# Mutating a nanobody against a Tateyamaria Hpt domain-containing protein

The target is an Hpt domain-containing protein from Tateyamaria, possibly just one domain of it: MAIDHDALKKLLDIVGGDPEDLAEFIEDFIEIAPNLVAEMRDGSSAADWEKVRIAAHTLKSNAKDLGAPDLSELSKALEDQCKTGNTAESVVLIDQIAAQTTAATAGLSEIDPATL

Starting nanobody, numbered sequentially rather than by an antibody scheme: QVQLVESGGGSVQAGGSLRLSCAASGTISIIKAMGWFRQAPGKEREGVAALITSDGKTYYADSVKGRFTVSLDNAKNTVYLQMNSLKPEDTALYYCAAILMRSANGLKPDYADYWGQGTQVTVSA

Co-folded model of the target and the binder:
């Protein structure tokens, strides 16, 4: 729900302090993150757990940098389930990830990188 | 699925040059950045250089700025690392990595989604 503005400030510094570069990372996340959730659902339905693992890994790393730590933690949990084969609860976790993805993208869409 | 194959490693004396290649194959349209990483014996894997595939923007670790250049040949789906003015401390196993989302943090190993198997670079004093 709440976006961690300190994480965004750190990412802004990493990209050289240019708010337009940060805006592009935010826009890429908003565009791609729902597709990652779709990959998780498709992979889970097909028992293709490597597909699910890669999507979870990607979302975990990018959500952390963009100030969505709850989404990052859920994504890490799903990645770990795929690595260990303990996937019985994966559908519930994917539903939680989907909800948090919607919340994170909505929160990020309200951020003006120039005012950080 | 993405496969990455590195080549070009070898032994060289300090001050010398090497050029590493990483050929990408498979579902390469999903790759947003490619990076080079290295791991010296007893050390953690660290980022060396990264390139954003859409616009060619590059990022370098401070330890290699001015000596290493990363570049991309879109026609061959191959990323290169030109390493000049090599030092013994550059000795390491060098890995190519693919990153599925754009990130300036492409120099952190945790963000790489696919890895090659590595190519050895050894720099003698």
């Amino acid at each position: 729900m709440a976006i961690d503005h300190d994480a965004l400030k750190k990412l802004l510094d990493i990209v050289g302090g240019d708010p337009e570069d940060l805006a592009e990372f935010i826009e890429d996340f908003i565009e791609i993150a729902p597709n990652l959730v779709a990959e998780m659902r498709d992979g889970s339905s097909a028992a293709d757990w490597e597909k699910v693992r890669i999507a979870a890994h990607t979302l975990k790393s990018n959500a952390k940098d963009l100030g969505a730590p709850d989404l990052s933690e859920l994504s890490k949990a799903l990645e770990d389930q795929c690595k260990t084969g303990n996937t019985a609860e994966s559908v519930v976790l994917i539903d939680q990830i989907a909800a948090q993805t919607t919340a994170a993208t909505a929160g990020l869409s309200e951020i003006d990188p120039a005012t950080l | 699925q993405v496969q990455l194959v590195e080549s070009g490693g070898g032994s060289v004396q300090a001050g010398g040059s090497l050029r590493l290649s990483c050929a990408a194959s498979g579902t390469i349209s999903i790759i947003k950045a490619m990076g080079w990483f290295r791991q010296a014996p007893g050390k953690e894997r660290e980022g060396v250089a990264a390139l954003i595939t859409s616009d060619g923007k590059t990022y370098y670790a401070d330890s290699v700025k001015g000596r290493f250049t990363v570049s991309l040949d879109n026609a061959k789906n191959t990323v290169y690392l030109q390493m000049n003015s090599l030092k013994p401390e550059d000795t390491a196993l060098y890995y190519c990595a693919a990153i599925l989302m754009r990130s300036a943090n492409g120099l952190k190993p945790d963000y790489a989604d696919y890895w090659g198997q590595g190519t050895q670079v050894t720099v003698s004093a």

All structures and binding outcomes here are computational estimates, and none has been measured.

## 1. K32Y/S103M

With K32Y/S103M, predicted affinity drops. The mutations put an aromatic ring in CDR1 and a longer hydrophobic side chain in CDR3. Neither this variant nor the starting template docks reliably, so contacts cannot explain the drop.

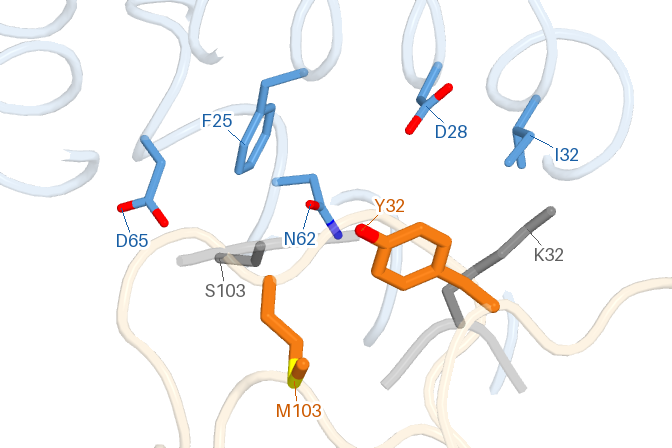
K32Y/S103M, with old side chains gray, new ones orange, and target residues including Phe25, Ile32 and Asn62 blue. Only one of the repeated predictions is pictured each time, with dashes for its possible hydrogen bonds; the text counts only contacts that most of the models share.

## 2. D110E/Y111N

D110E/Y111N is computed to be unfavorable. In CDR3, an acid grows by one carbon and an aromatic ring gives way to a small amide. The binding geometry remains unresolved.

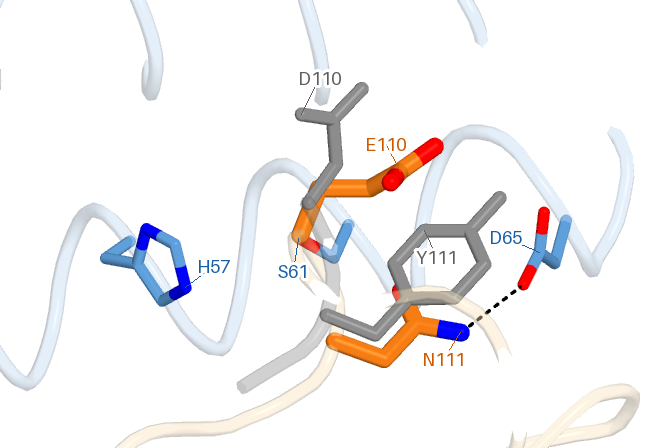
D110E/Y111N with target His57, Ser61 and Asp65.

## 3. R102H/D113Y

R102H/D113Y should leave binding looser than the template's, according to the prediction. CDR3 trades two charges for rings, again with no dependable placement to interpret.

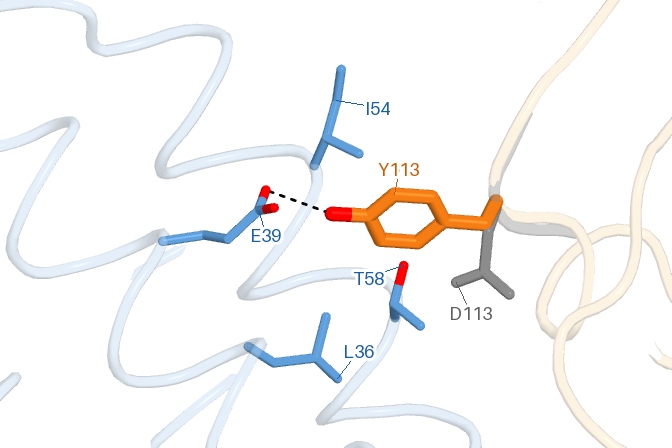
D113Y with target Leu36, Glu39, Ile54 and Thr58, the old binder overlaid on the new pose.

## 4. M101W/D113E

The M101W/D113E variant is predicted to bind worse. Enlarging these two CDR3 side chains does not settle the docking, and the starting sequence remains the template.

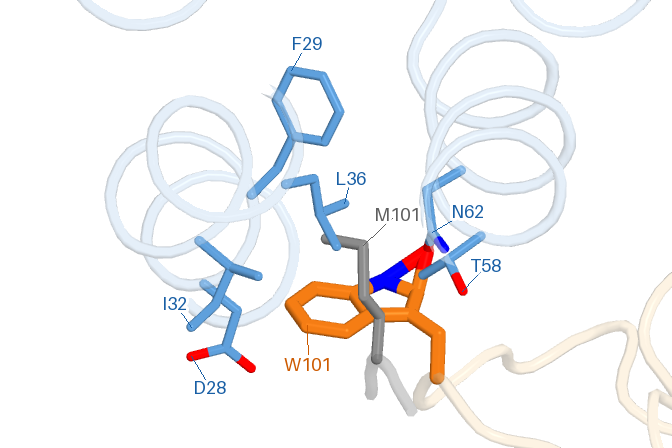
M101W with target Phe29, Ile32, Leu36 and Asn62.

## 5. R102P/A104P

With R102P/A104P, affinity is expected to rise sharply, and a well-defined complex appears. In CDR3, Pro102 rests against target Phe25 and Asp28, while Pro104 nestles among target Leu11, Ile14, Val15 and Phe25.

Proline offers a compact nonpolar ring and restricts the backbone, so the pair plausibly shapes the loop to fit this largely hydrophobic helical surface. Neither mutation can take the credit alone. This becomes the template.

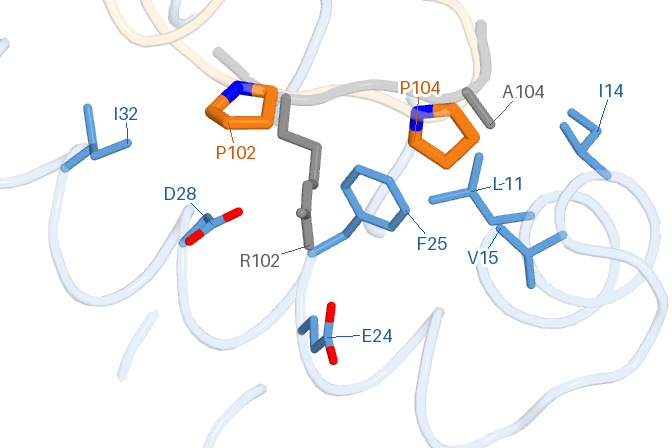
R102P/A104P with target Leu11, Ile14, Val15, Phe25 and Asp28.

## 6. L100H/P102N

L100H/P102N is modelled as strongly unfavorable. In the template, Leu100 grazes target Ile32, Ile54 and Thr58, and Pro102 lies against target Phe25 and Asp28. The variant no longer docks convincingly, perhaps because both replacements are polar and one also frees the backbone.

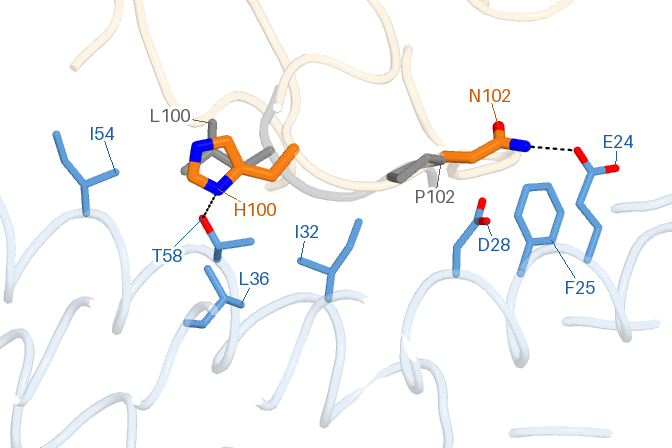
L100H/P102N with target Phe25, Asp28, Ile32, Ile54 and Thr58.

## 7. L100I/D110P

For L100I/D110P, the prediction is far looser binding than the template's. Binder Leu100 makes only light contact, but the backbone of Asp110 hydrogen-bonds to target His57. Proline could distort that stretch of CDR3, though the variant's placement is too uncertain to tell.

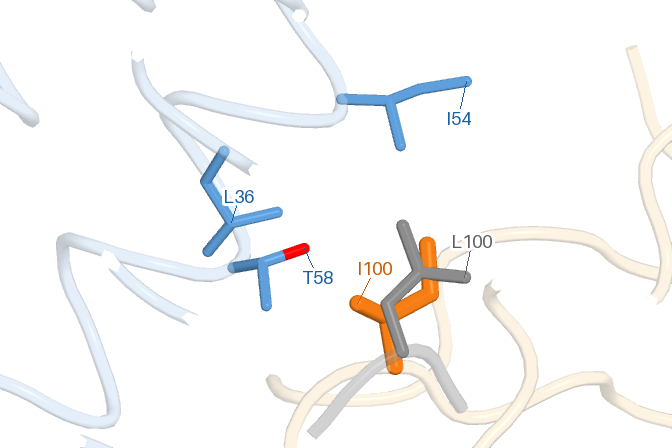
L100I with target Leu36, Ile54 and Thr58, the variant overlaid on the earlier design's pose.

## 8. Y111I/D113Q

The Y111I/D113Q variant is expected to bind worse. Binder Tyr111 lies against target Ser61 and Asp65 and hydrogen-bonds to the latter, whereas isoleucine only brushes Ser61 and Asn62. Binder Asp113 hydrogen-bonds to target His57 and Thr58; glutamine contacts both and Ile54, but keeps only the Thr58 bond.

Binder Asp110 gains a salt bridge to target Lys60 and hydrogen bonds to Ser61, apparently too little compensation.

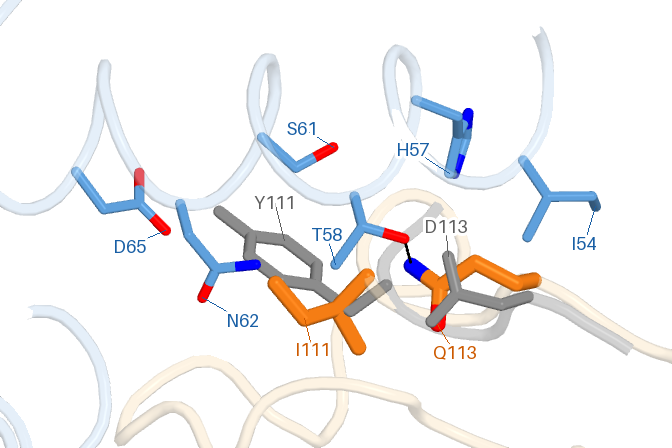
Y111I/D113Q with target His57, Thr58, Ser61 and Asp65.

## 9. P102T/P104L/N105Y

With P102T/P104L/N105Y, computed affinity falls steeply. The binder gives up both prolines around target Phe25, along with Asn105, which hydrogen-bonds to target Asp65. No reliable complex remains. Leucine is still hydrophobic, so loop shape may matter, but three simultaneous mutations obscure the cause.

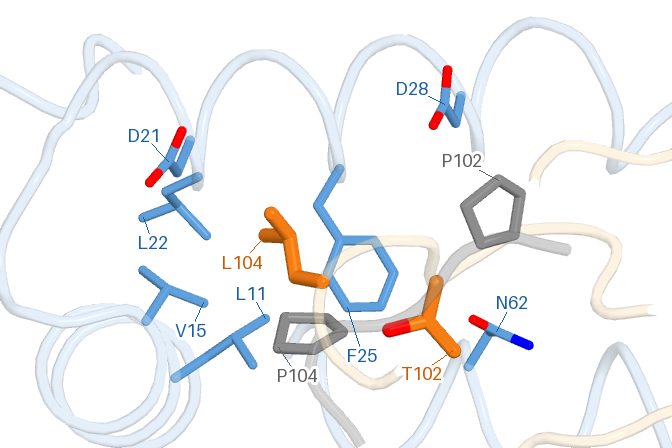
P102T/P104L with target Leu11, Val15, Phe25 and Asp28.

## 10. K32R/D55N/G106L

K32R/D55N/G106L is predicted to be favorable. In CDR2, Asp55 sits close to target Glu24, acid against acid, while neutral Asn55 just skims it. Binder Arg32 contacts target Ile32 as the lysine does, and position 106 has no consistent contact either way. Binder Ile52 also gains packing against target Phe25.

Relief of charge repulsion is my likeliest explanation, though it is not isolated. All three mutations enter the template.

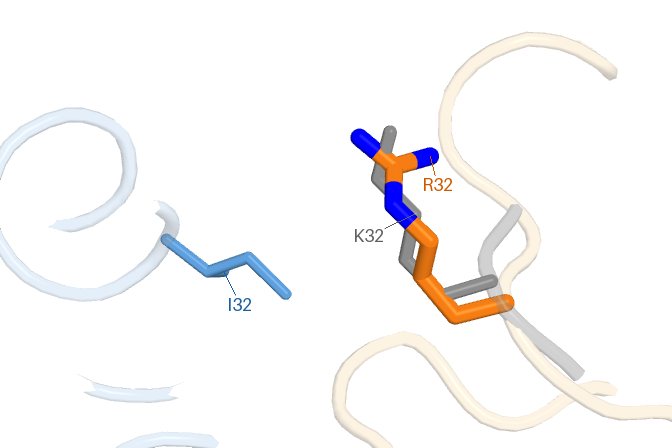
K32R with target Ile32.

## 11. N55R/Y59F

N55R/Y59F comes out tighter than the template in the prediction. Where Asn55 hardly reaches target Glu24, Arg55 lies along it and forms salt bridges to both Glu24 and Asp28. Binder position 59 only grazes target Phe25, with or without its hydroxyl.

The gain therefore probably comes from a long, positive side chain spanning two acids one helical turn apart. Both mutations are carried forward.

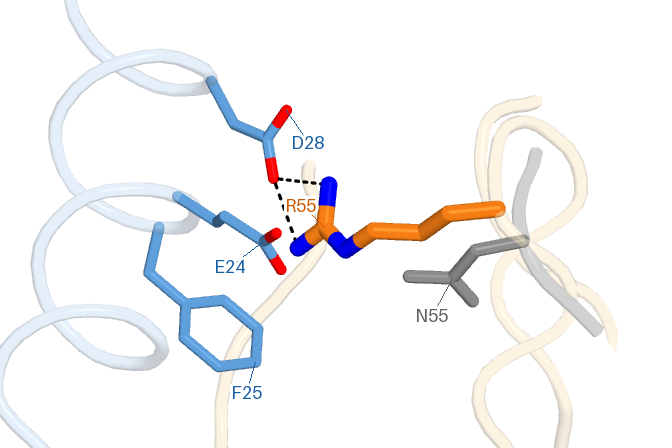
N55R with target Glu24, Phe25 and Asp28.

## 12. R55K/Y111W

The R55K/Y111W variant is modelled as binding worse. Lys55 keeps the salt bridge to target Glu24 but loses Asp28, perhaps because its amine cannot span what arginine's broad guanidinium can. Trp111 still covers target Ser61 and Asp65, but hydrogen-bonds to Asn62 instead of Asp65. Binder Met101 also loses its packing against target Ala33.

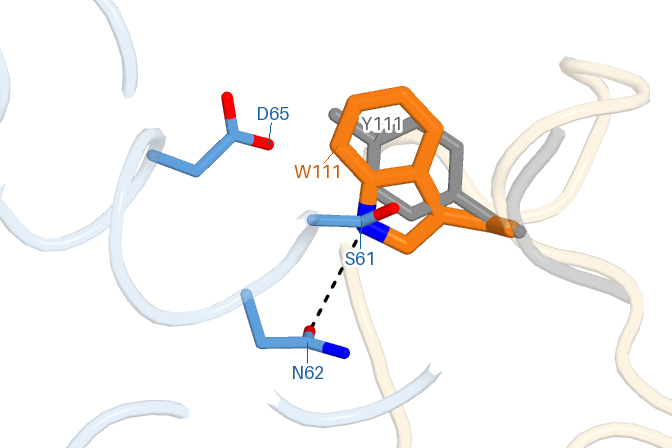
Y111W with target Ser61, Asn62 and Asp65.

## 13. I52V/P102A

With I52V/P102A, expected affinity drops a long way. Both side chains shrink: Val52 scarcely reaches target Phe25, and Ala102 keeps target Phe25 but loses Asp28. Binder Lys57 gains packing against target Asp21, while Met101 loses target Ala33. Thinner packing and a more flexible CDR3 could both contribute.

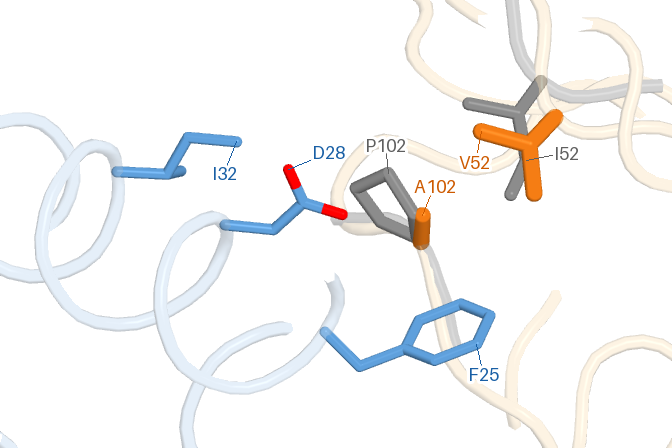
I52V/P102A with target Phe25, Asp28 and Ile32.

## 14. R55N/P102I

R55N/P102I is computed to be very unfavorable. Asn55 forfeits both salt bridges. Ile102 retains contact with target Phe25 and Asp28 and adds a backbone hydrogen bond to Asp28, and binder Asp113 settles against target Thr58.

However, binder Ile52 and Met101 lose their packing against target Phe25 and Ala33, respectively. The lost charge pairing and altered fit seem to outweigh the additions.

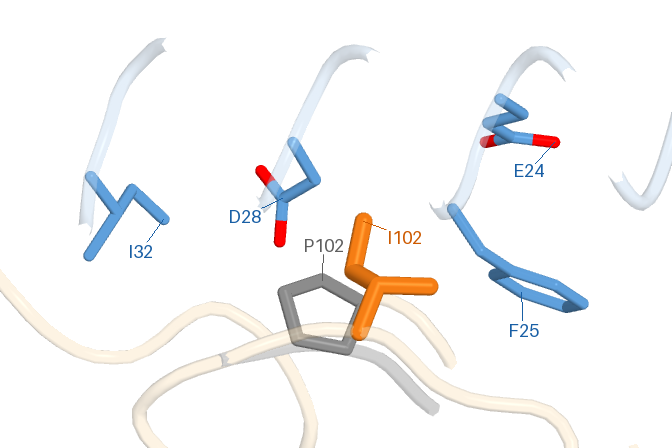
P102I with target Glu24, Phe25, Asp28 and Ile32.

## 15. R32D/M101L/Y114I

R32D/M101L/Y114I is predicted to bind more loosely than the template. Asp32 still touches target Ile32 but brings a negative charge near target Asp28, a plausible penalty. Binder position 114 keeps its contact with target Ile54.

Met101 sits among target Phe29, Ile32, Ala33 and Asn62; leucine trades Ala33 for Asp28 and Leu36 and adds backbone hydrogen bonds to Thr58 and Asn62. Binder Phe59 and Leu100 gain packing, but Pro102 comes off target Phe25, so no single cause stands out.

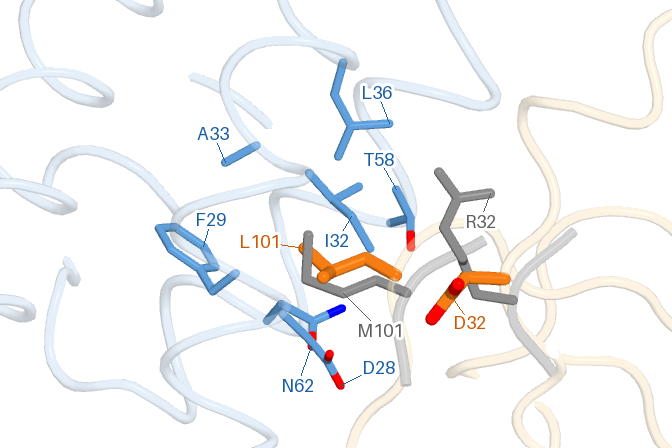
R32D/M101L with target Asp28, Phe29, Ile32, Ala33 and Asn62.

## 16. I28T/R55N/P102I

The I28T/R55N/P102I variant is expected to bind much worse. Binder position 28, in CDR1, has no lasting contact before or after. The rest resembles variant 14: the Arg55 salt bridges vanish, and Ile52 and Met101 lose the same packing. Ile102 now also reaches target Glu24, without rescuing the design.

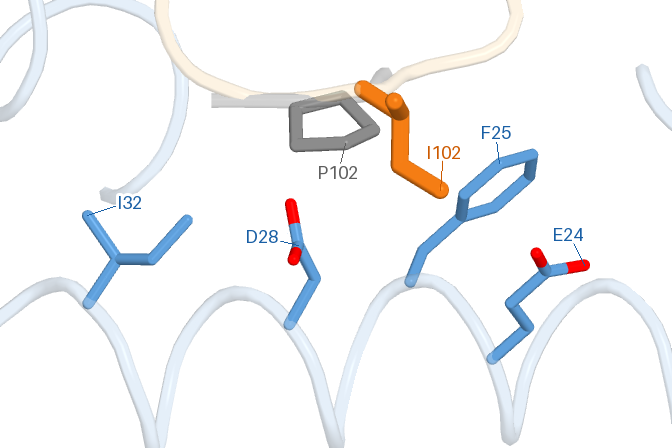
P102I with target Glu24, Phe25, Asp28 and Ile32.

## 17. R55N/P102A

With R55N/P102A, modelled affinity falls sharply. Asn55 merely brushes target Glu24. Ala102 keeps target Phe25 and swaps packing against Asp28 for a backbone hydrogen bond, while Met101 again loses target Ala33. As with isoleucine, that extra bond apparently cannot replace the arginine and proline together.

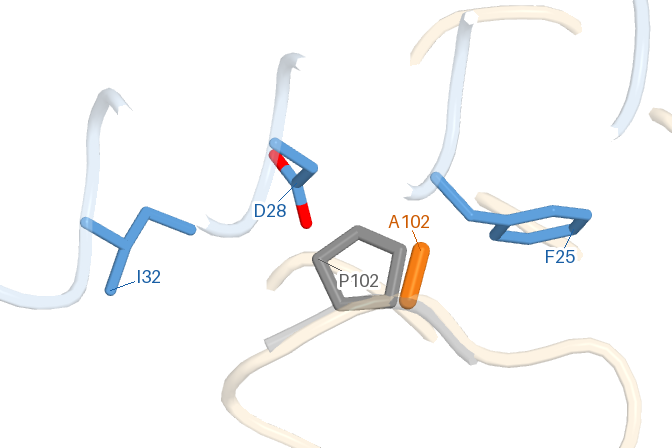
P102A with target Phe25, Asp28 and Ile32.

## 18. K57H/M101A/P102I

K57H/M101A/P102I is predicted to be highly unfavorable. In the template's CDR2, Lys57 forms a salt bridge with target Asp21 and leans on Phe25. Histidine is shorter and mostly neutral, Ala101 lacks methionine's reach, and Ile102 removes a backbone restraint. Any of these could hurt, and there is no trustworthy complex to distinguish them.

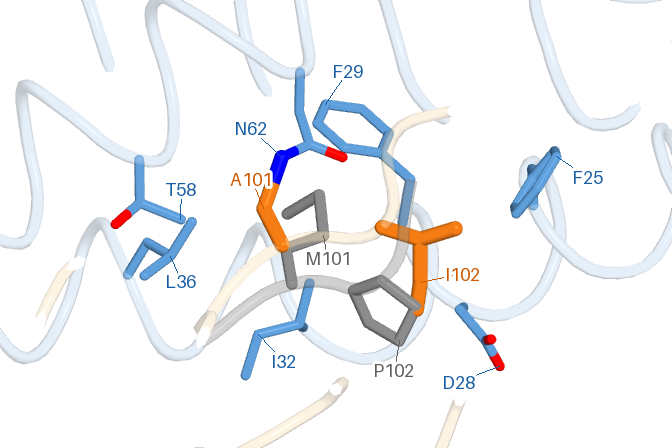
M101A/P102I with target Phe25, Asp28, Phe29, Ile32 and Asn62.

## What the predictions favor

The best design is variant 11, carrying K32R/D55R/Y59F/R102P/A104P/G106L. It has a confidently modelled interface and is predicted to bind far better than the start.

Its sequence: QVQLVESGGGSVQAGGSLRLSCAASGTISIIRAMGWFRQAPGKEREGVAALITSRGKTFYADSVKGRFTVSLDNAKNTVYLQMNSLKPEDTALYYCAAILMPSPNLLKPDYADYWGQGTQVTVSA

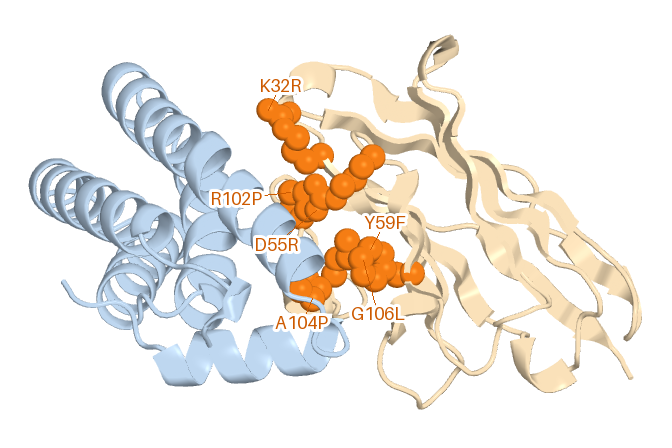
The final complex, with the target pale blue, the binder pale orange and side chains that differ from the start as orange spheres.

The predictions favor compact nonpolar packing around target Phe25, from binder Pro102 and Pro104 with support from Ile52, and a long hydrophobic Met101 against target Phe29 and Ile32. The neighboring acids suit positive side chains: Arg55 for target Glu24 and Asp28, and Lys57 for target Asp21.

The polar patch suits hydrogen-bonding groups, with binder Asn105 and Tyr111 facing target Asp65, Asp113 facing target His57 and Thr58, and the Asp110 backbone facing His57 too. Binder Arg32 and Tyr114 add packing against target Ile32 and Ile54.

The predictions argue against acids at binder positions 32 and 55, shortening Arg55, and replacing Tyr111 or the two prolines. Every variant that removes Pro102 fares far worse, although each also carries other mutations, so these preferences remain inferences about combinations.